# Interface variants of a minibinder against archaeal Spt4

The target was the archaeal transcription elongation factor Spt4.

Target sequence: MAKQPFACGECNRILPDPEKKSDPPQCVHCPSAPVTTDWQGFVVILHPERSEVAKRLNVTVAGNYALKVNIR

Starting binder sequence: HSFVEFRRRASEFLKEKGEVTRRELIDKIREIASGYKVRVVVEKYENPVDLLGIIVPPKNLIGVTLYDKDTGREAMRVVMELRDDEDVAAFIIN

Computed backbone of the complex, before any changes:
Amino acid sequence: MAKQPFACGECNRILPDPEKKSDPPQCVHCPSAPVTTDWQGFVVILHPERSEVAKRLNVTVAGNYALKVNIR
Amino acid sequence: HSFVEFRRRASEFLKEKGEVTRRELIDKIREIASGYKVRVVVEKYENPVDLLGIIVPPKNLIGVTLYDKDTGREAMRVVMELRDDEDVAAFIIN
């Protein structure tokens, strides 16, 4: 079974796997934001200034993002 | 059937390169895809593309679709946005 990384519910960043398997990761940019593995669309942004997707997501920093994050 | 490893390898390639051309990314996708039973089809979109509710104009947009060789069904799609029709600005694995 494939496991999907967590994404930040506020900034959509794909988060690194935590070192401790029992702890969910924390978004360093949005420390109080919820995180989830319930997201769709894996996005890699290299040049946010030239990307329509980056514009629509309000992303200004290159990185990996989830296109749609579902927070319950 | 899991493409999680596909995404990991593709994203690691891009982090290492920093700057990637359309051809380099397509070549890498084909290389990774060779480990799966899929056919790779590259197309330039002529119409706007709906990416989970985000409508992206077709200007400088290339699709790379992986079809399952046994069923012929779409197994995965990579959509790449290009700047100046050559350098990859972003890509989406769906």
């Amino acid at each position: 079974m494939a496991k999907q990384p967590f994404a930040c519910g506020e900034c959509n960043r794909i988060l690194p796997d935590p070192e401790k398997k029992s702890d969910p990761p924390q978004c360093v940019h949005c420390p109080s934001a919820p995180v989830t593995t319930d997201w769709q669309g894996f996005v890699v942004i290299l040049h946010p200034e030239r990307s329509e997707v980056a514009k629509r997501l309000n992303v200004t920093v290159a990185g990996n993002y989830a296109l749609k994050v579902n927070i319950r | 059937h899991s493409f999680v490893e596909f995404r990991r390898r593709a994203s690691e390639f891009l982090k290492e390169k920093g700057e990637v051309t359309r051809r380099e990314l397509i070549d890498k996708i084909r290389e990774i895809a060779s480990g799966y039973k899929v056919r790779v089809v590259v197309e330039k979109y002529e119409n706007p593309v709906d990416l989970l509710g985000i409508i992206v104009p077709p200007k400088n947009l290339i699709g790379v679709t992986l079809y399952d060789k046994d069923t012929g069904r779409e197994a995965m799609r990579v959509v790449m946005e290009l700047r100046d029709d050559e350098d990859v600005a972003a890509f989406i694995i769906n």

All structures and changes in binding were computed from modelled interfaces, not measured.

## Strand 6

The first step applied Ala90→Asp + Asn94→Asp to the starting binder, the initial template. Ala90, in strand 6, rested against target Ile45, while the terminal Asn94 grazed Gly41. Predicted binding was weaker, and the pair was dropped. Asp90 kept the Ile45 contact and hydrogen-bonded to Ser51. Partial burial of its charge may have been costly, but neither edit was isolated.

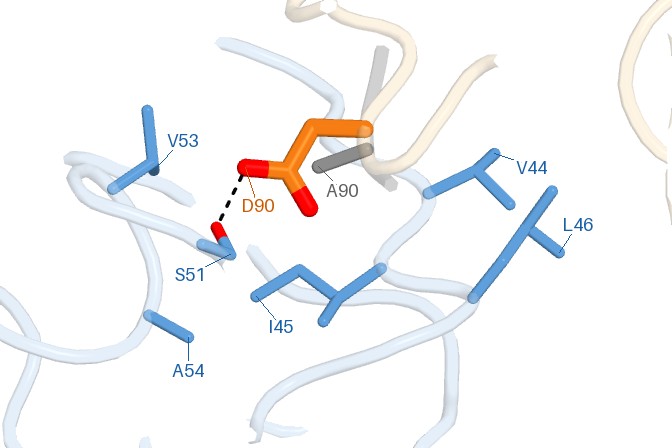
Ala90→Asp, with the old side chain gray, the new one orange and target residues, including Ile45 and Ser51, blue. In every panel, a dashed line is a polar contact in that particular model; the text goes by what most predictions agree on, which may be fewer bonds.

Ile92→His replaced a side chain touching target Val43 and Val53. Predicted affinity was about the same, so the template stood. Histidine met Gly41, Val43 and Leu67, apparently an even exchange of packing.

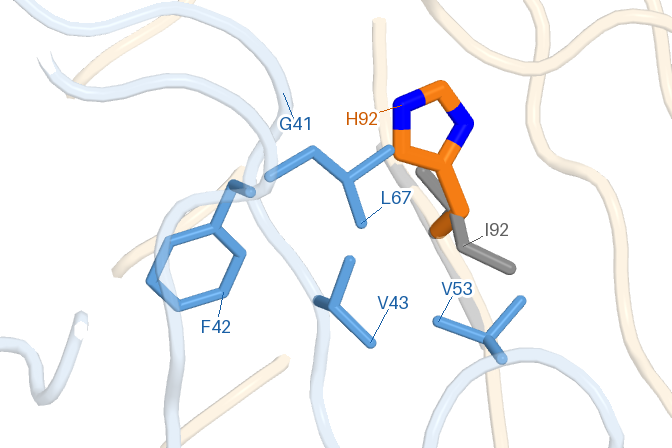
Ile92→His among target Gly41, Val43, Val53 and Leu67.

Ala89→Asp altered a residue that touched target Arg50 and shared backbone hydrogen bonds with Leu46 and His47. Predicted binding hardly changed, and alanine stayed. Aspartate formed a salt bridge with Arg50, perhaps only repaying the cost of shedding water.

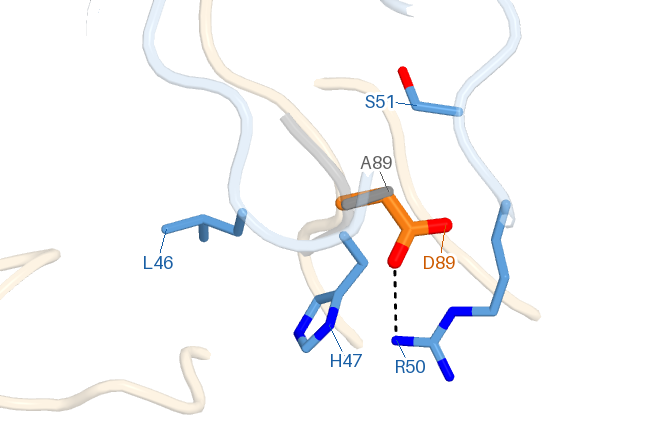
Ala89→Asp beside target Leu46, His47 and Arg50.

Ala90→Met enlarged the residue facing target Ile45. The edit was predicted to be neutral and was set aside. Met90 instead paired with the Val44 backbone, suggesting that the strand had slid by one residue to accommodate it.

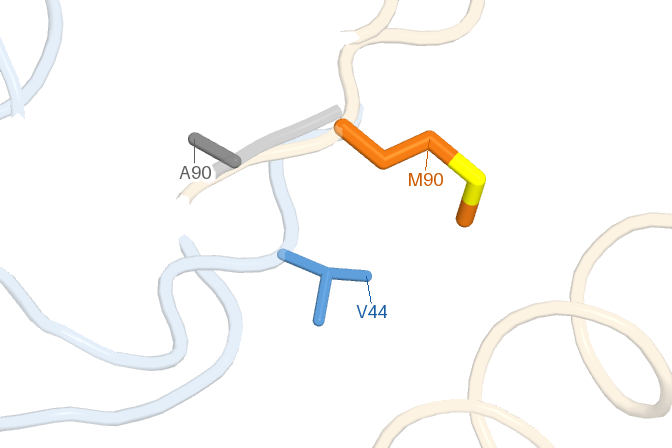
Ala90→Met near target Val44, with the old binder laid onto the new pose.

Asp87→Val changed a residue with no consistent target contact. Predicted affinity increased greatly, and this variant became the template. Val87 lay against target Leu46, and strand 6 shifted register by one residue: binder residues 88, 90 and 92 now paired with the target backbone in place of 89, 91 and 93. A nonpolar, strand-favoring valine probably suited this arrangement much better than aspartate.

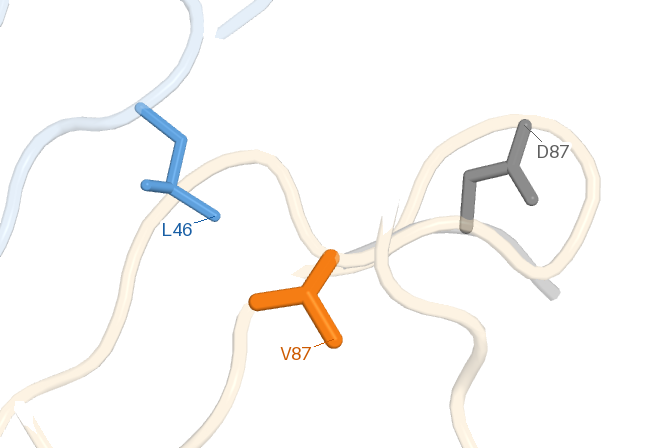
Asp87→Val near target Leu46, with the old binder laid onto the new pose.

## The sheet and adjoining loops

Val56→Leu + Ile92→Phe changed a strand 3 residue touching target Val53 and a strand 6 residue now paired with Phe42. The modelled interface improved, and both edits entered the template. Leu56 still touched Val53, while Phe92 held Phe42 and also reached Val44. Fuller hydrophobic coverage was a plausible cause, although neither edit could be credited alone.

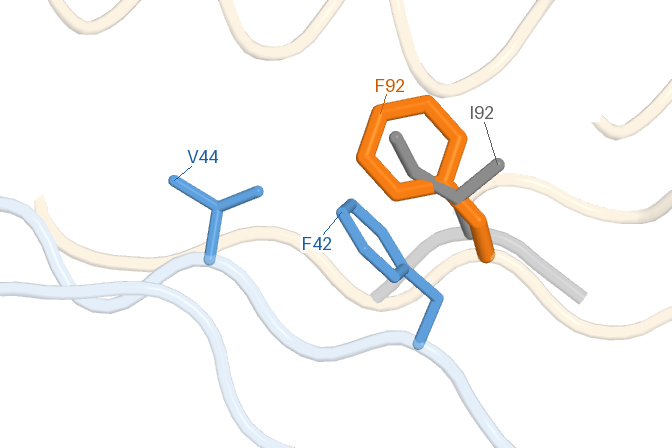
Ile92→Phe beside target Phe42 and Val44.

Gly18→Pro + Phe91→Tyr involved a loop glycine whose backbone bonded to target His47 and a ring contacting Val43, Val53 and Leu67. The pair was predicted to destabilize the complex and was discarded. Pro18 kept the bond, but Tyr91 and binder Ile54 lost Leu67. The hydroxyl may have fitted this nonpolar patch poorly, or proline may have strained the loop.

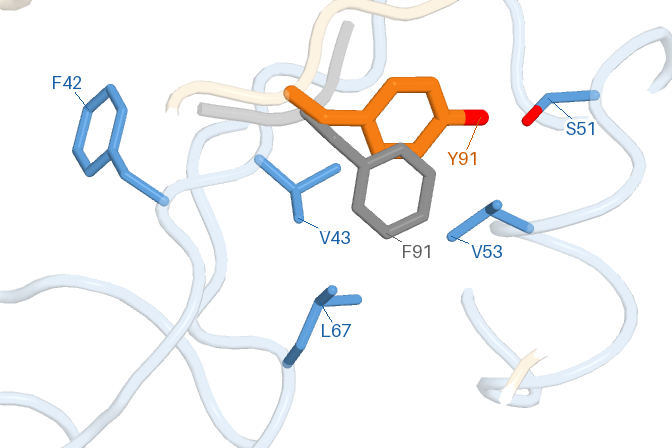
Phe91→Tyr among target Val43, Val53 and Leu67.

Arg83→Tyr replaced a strand 5 residue whose backbone bonded to target Arg50. Predicted affinity held steady, and arginine was retained. Tyrosine leaned against Arg50 without that bond, so the new packing may simply have offset the loss.

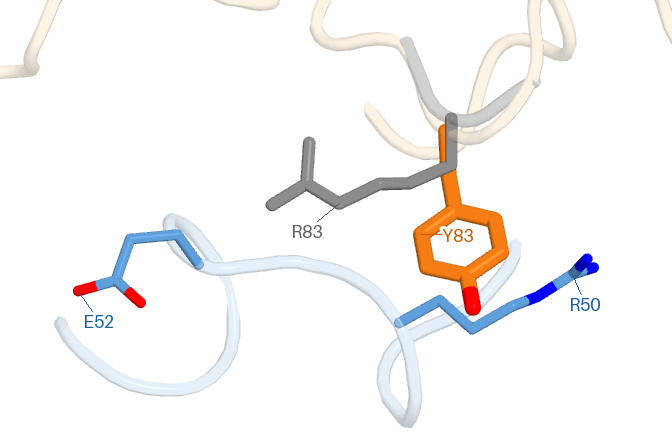
Arg83→Tyr near target Arg50 and Glu52.

The next step, Leu56→Met + Ala90→Tyr, altered the contact with target Val53 and the residue paired with the Val44 backbone. The modelled interface deteriorated sharply, and neither edit was kept. Met56 added Glu52 and Tyr90 pressed against Val44 and Leu46, but binder Ser11, Gly18 and Ile54 lost their respective contacts with Phe42, His47 and Leu67. The bulky tyrosine possibly displaced binder helix 1, which covered the same surface, though methionine could also have contributed.

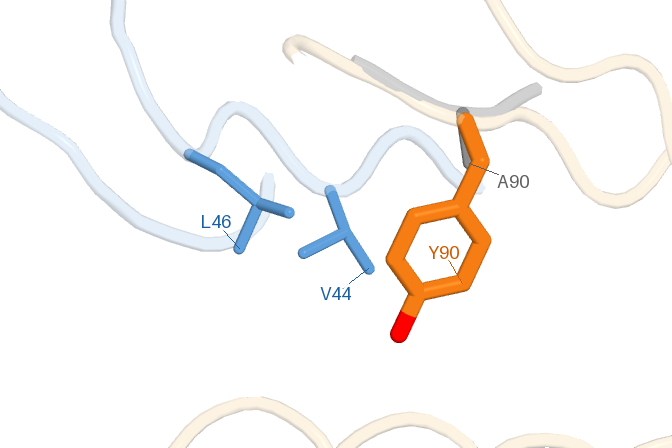
Ala90→Tyr beside target Val44 and Leu46.

Gly18→Phe + Val88→Tyr changed the glycine bonded to target His47 and a valine that paired with Leu46 and His47 while touching Arg50 and Ser51. Predicted binding was similar, leaving the template unchanged. Phe18 traded its hydrogen bond for packing against Leu46 and His47, while Tyr88 preserved the pairing but lost Ser51. Gains and losses seemingly cancelled.

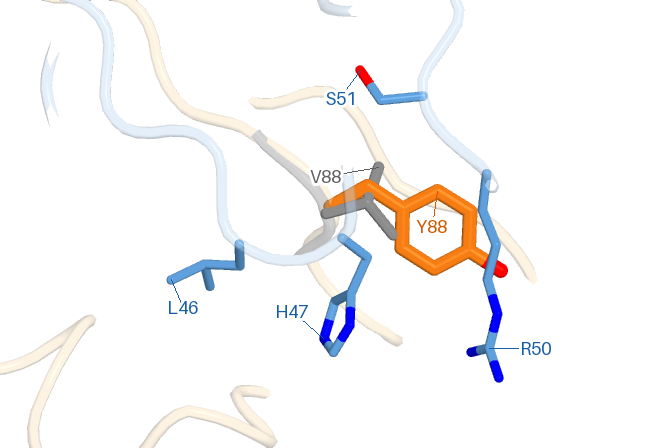
Val88→Tyr among target Leu46, His47, Arg50 and Ser51.

## The surface around target Val53

Ala89→Trp enlarged the residue now facing target Ile45. The complex was predicted to be about as stable, and the edit was not adopted. Tryptophan additionally reached Ser51 and Val53, but binder Glu81 lost its hydrogen bond to Ser51, one of several losses that may have absorbed any benefit.

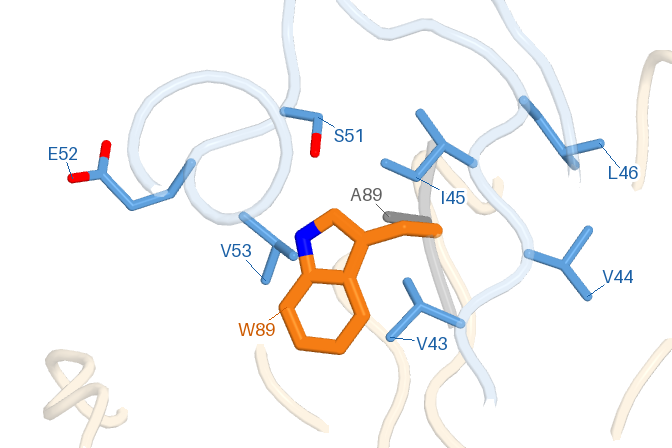
Ala89→Trp near target Ile45, Ser51 and Val53.

Phe91→Thr removed the ring lying against target Val43, Val53 and Leu67. The variant was predicted to bind more tightly and became the template. Threonine retained Val43 and Leu67, and binder Leu56 gained Glu52, while several other contacts disappeared. The contacts did not readily explain the gain, though a small, β-branched residue may have let the paired strands settle more easily.

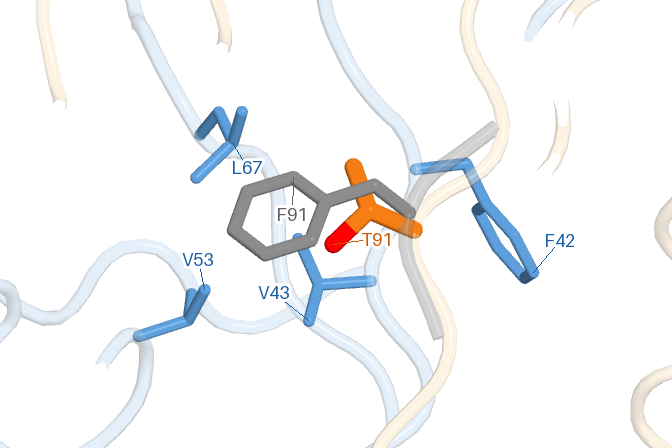
Phe91→Thr among target Val43, Val53 and Leu67.

Glu81→Thr + Phe92→Met replaced a strand 5 glutamate, hydrogen-bonded to target Ser51 and the backbone of Glu52 and Val53, along with the ring touching Phe42. Predicted affinity decreased, so the template stood. Met92 maintained the Phe42 contacts, whereas Thr81 only brushed Val53. The likelier cause was loss of the carboxylate, which appeared to cap the start of a target helix.

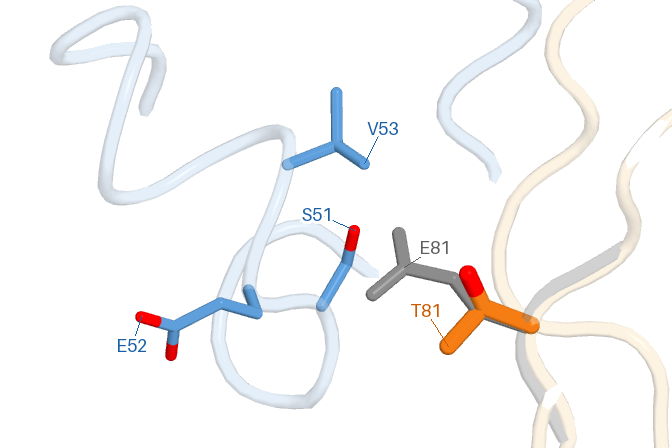
Glu81→Thr beside target Ser51, Glu52 and Val53.

Ile55→Val shortened a strand 3 residue in marginal contact with target Arg56. Predicted binding was essentially unaltered, and isoleucine stayed. The Val55 backbone hydrogen-bonded to Arg56, perhaps too peripheral an interaction to matter.

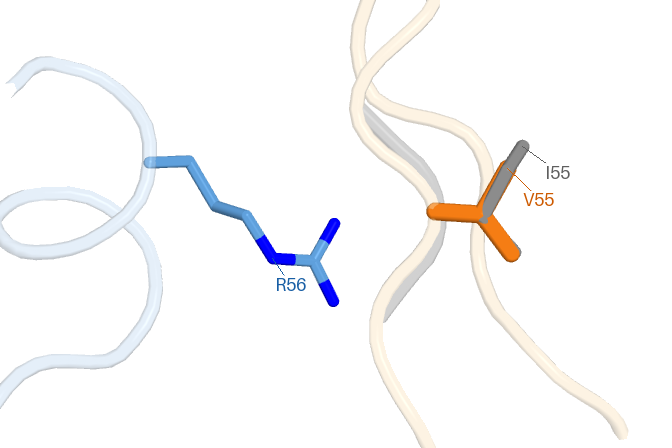
Ile55→Val near target Arg56.

Ala89→Asp was then tried in the shifted register, where alanine touched target Ile45. Predicted affinity remained level, and the edit was left out. Aspartate reached Val53 and bonded to Ser51, while binder Glu81 lost those same interactions, suggesting that one carboxylate had partly replaced another.

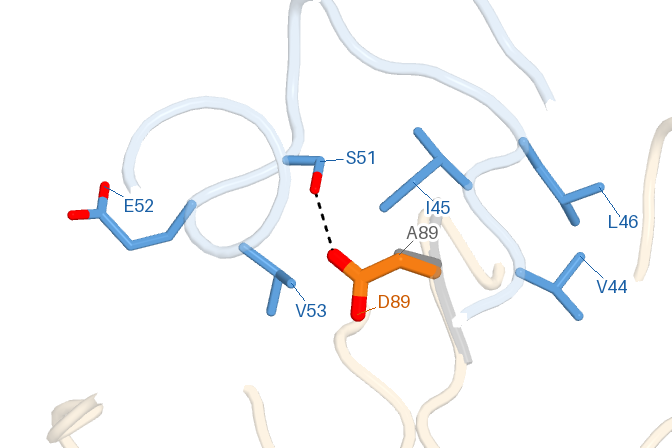
Ala89→Asp among target Ile45, Ser51 and Val53.

Leu52→Met + Glu81→Val changed a loop residue touching target Gln40 and Leu67, together with the glutamate bonded to Ser51, Glu52 and Val53. This variant was predicted to bind more weakly and was not retained. Met52 added Lys68, but Val81 merely skimmed Val53. Loss of the helix cap was again the probable cause, although Glu81 was never edited alone.

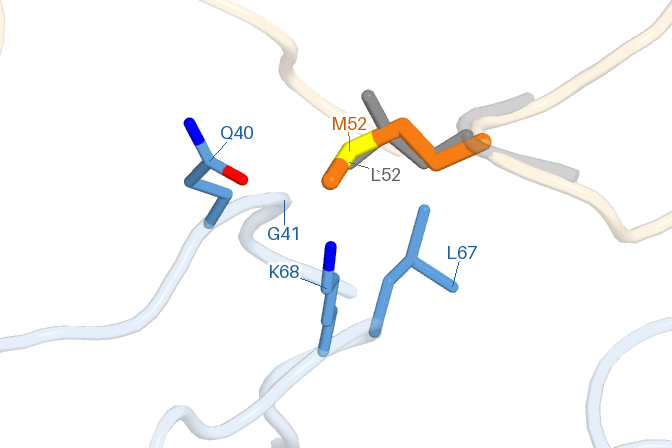
Leu52→Met near target Gln40, Leu67 and Lys68.

## The whole interface

The best design carried Val56→Leu + Asp87→Val + Phe91→Thr + Ile92→Phe. Its interface was modelled with confidence, and its predicted binding was far stronger than that of the starting binder.

Final binder sequence: HSFVEFRRRASEFLKEKGEVTRRELIDKIREIASGYKVRVVVEKYENPVDLLGIILPPKNLIGVTLYDKDTGREAMRVVMELRDDEVVAATFIN

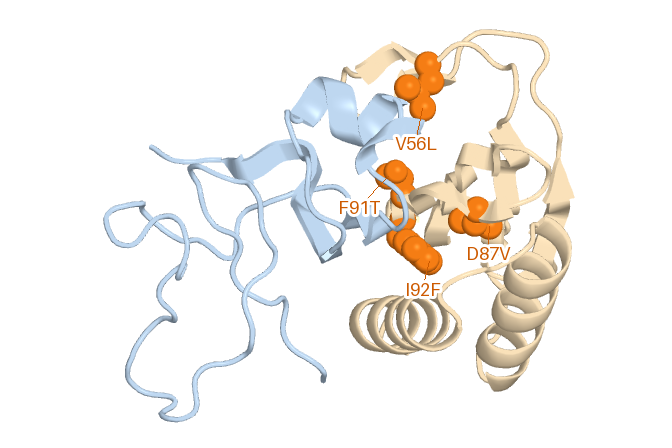
The final complex, with the target pale blue, the binder pale orange and side chains differing from the start shown as orange spheres.

The predictions favored a binder strand paired with the target backbone from Phe42 to His47 through positions 88, 90 and 92. The clearest preference was for nonpolar valine over aspartate at 87, against target Leu46. Compact threonine was preferred to phenylalanine at 91, while Phe92 and Leu56, tested together, suited the hydrophobic surfaces of target Phe42 and Val53. Binder helix 1, Leu52 and Ile54 supplied the surrounding packing, and Glu81 appeared to be the main polar side-chain anchor.

On the evidence of paired edits, the changes to avoid were a short, uncharged residue at 81, tyrosine at 90 or 91 and, in the original register, aspartate at 90. Extra bulk at 88 or 89, or an aspartate at 89, brought no predicted advantage.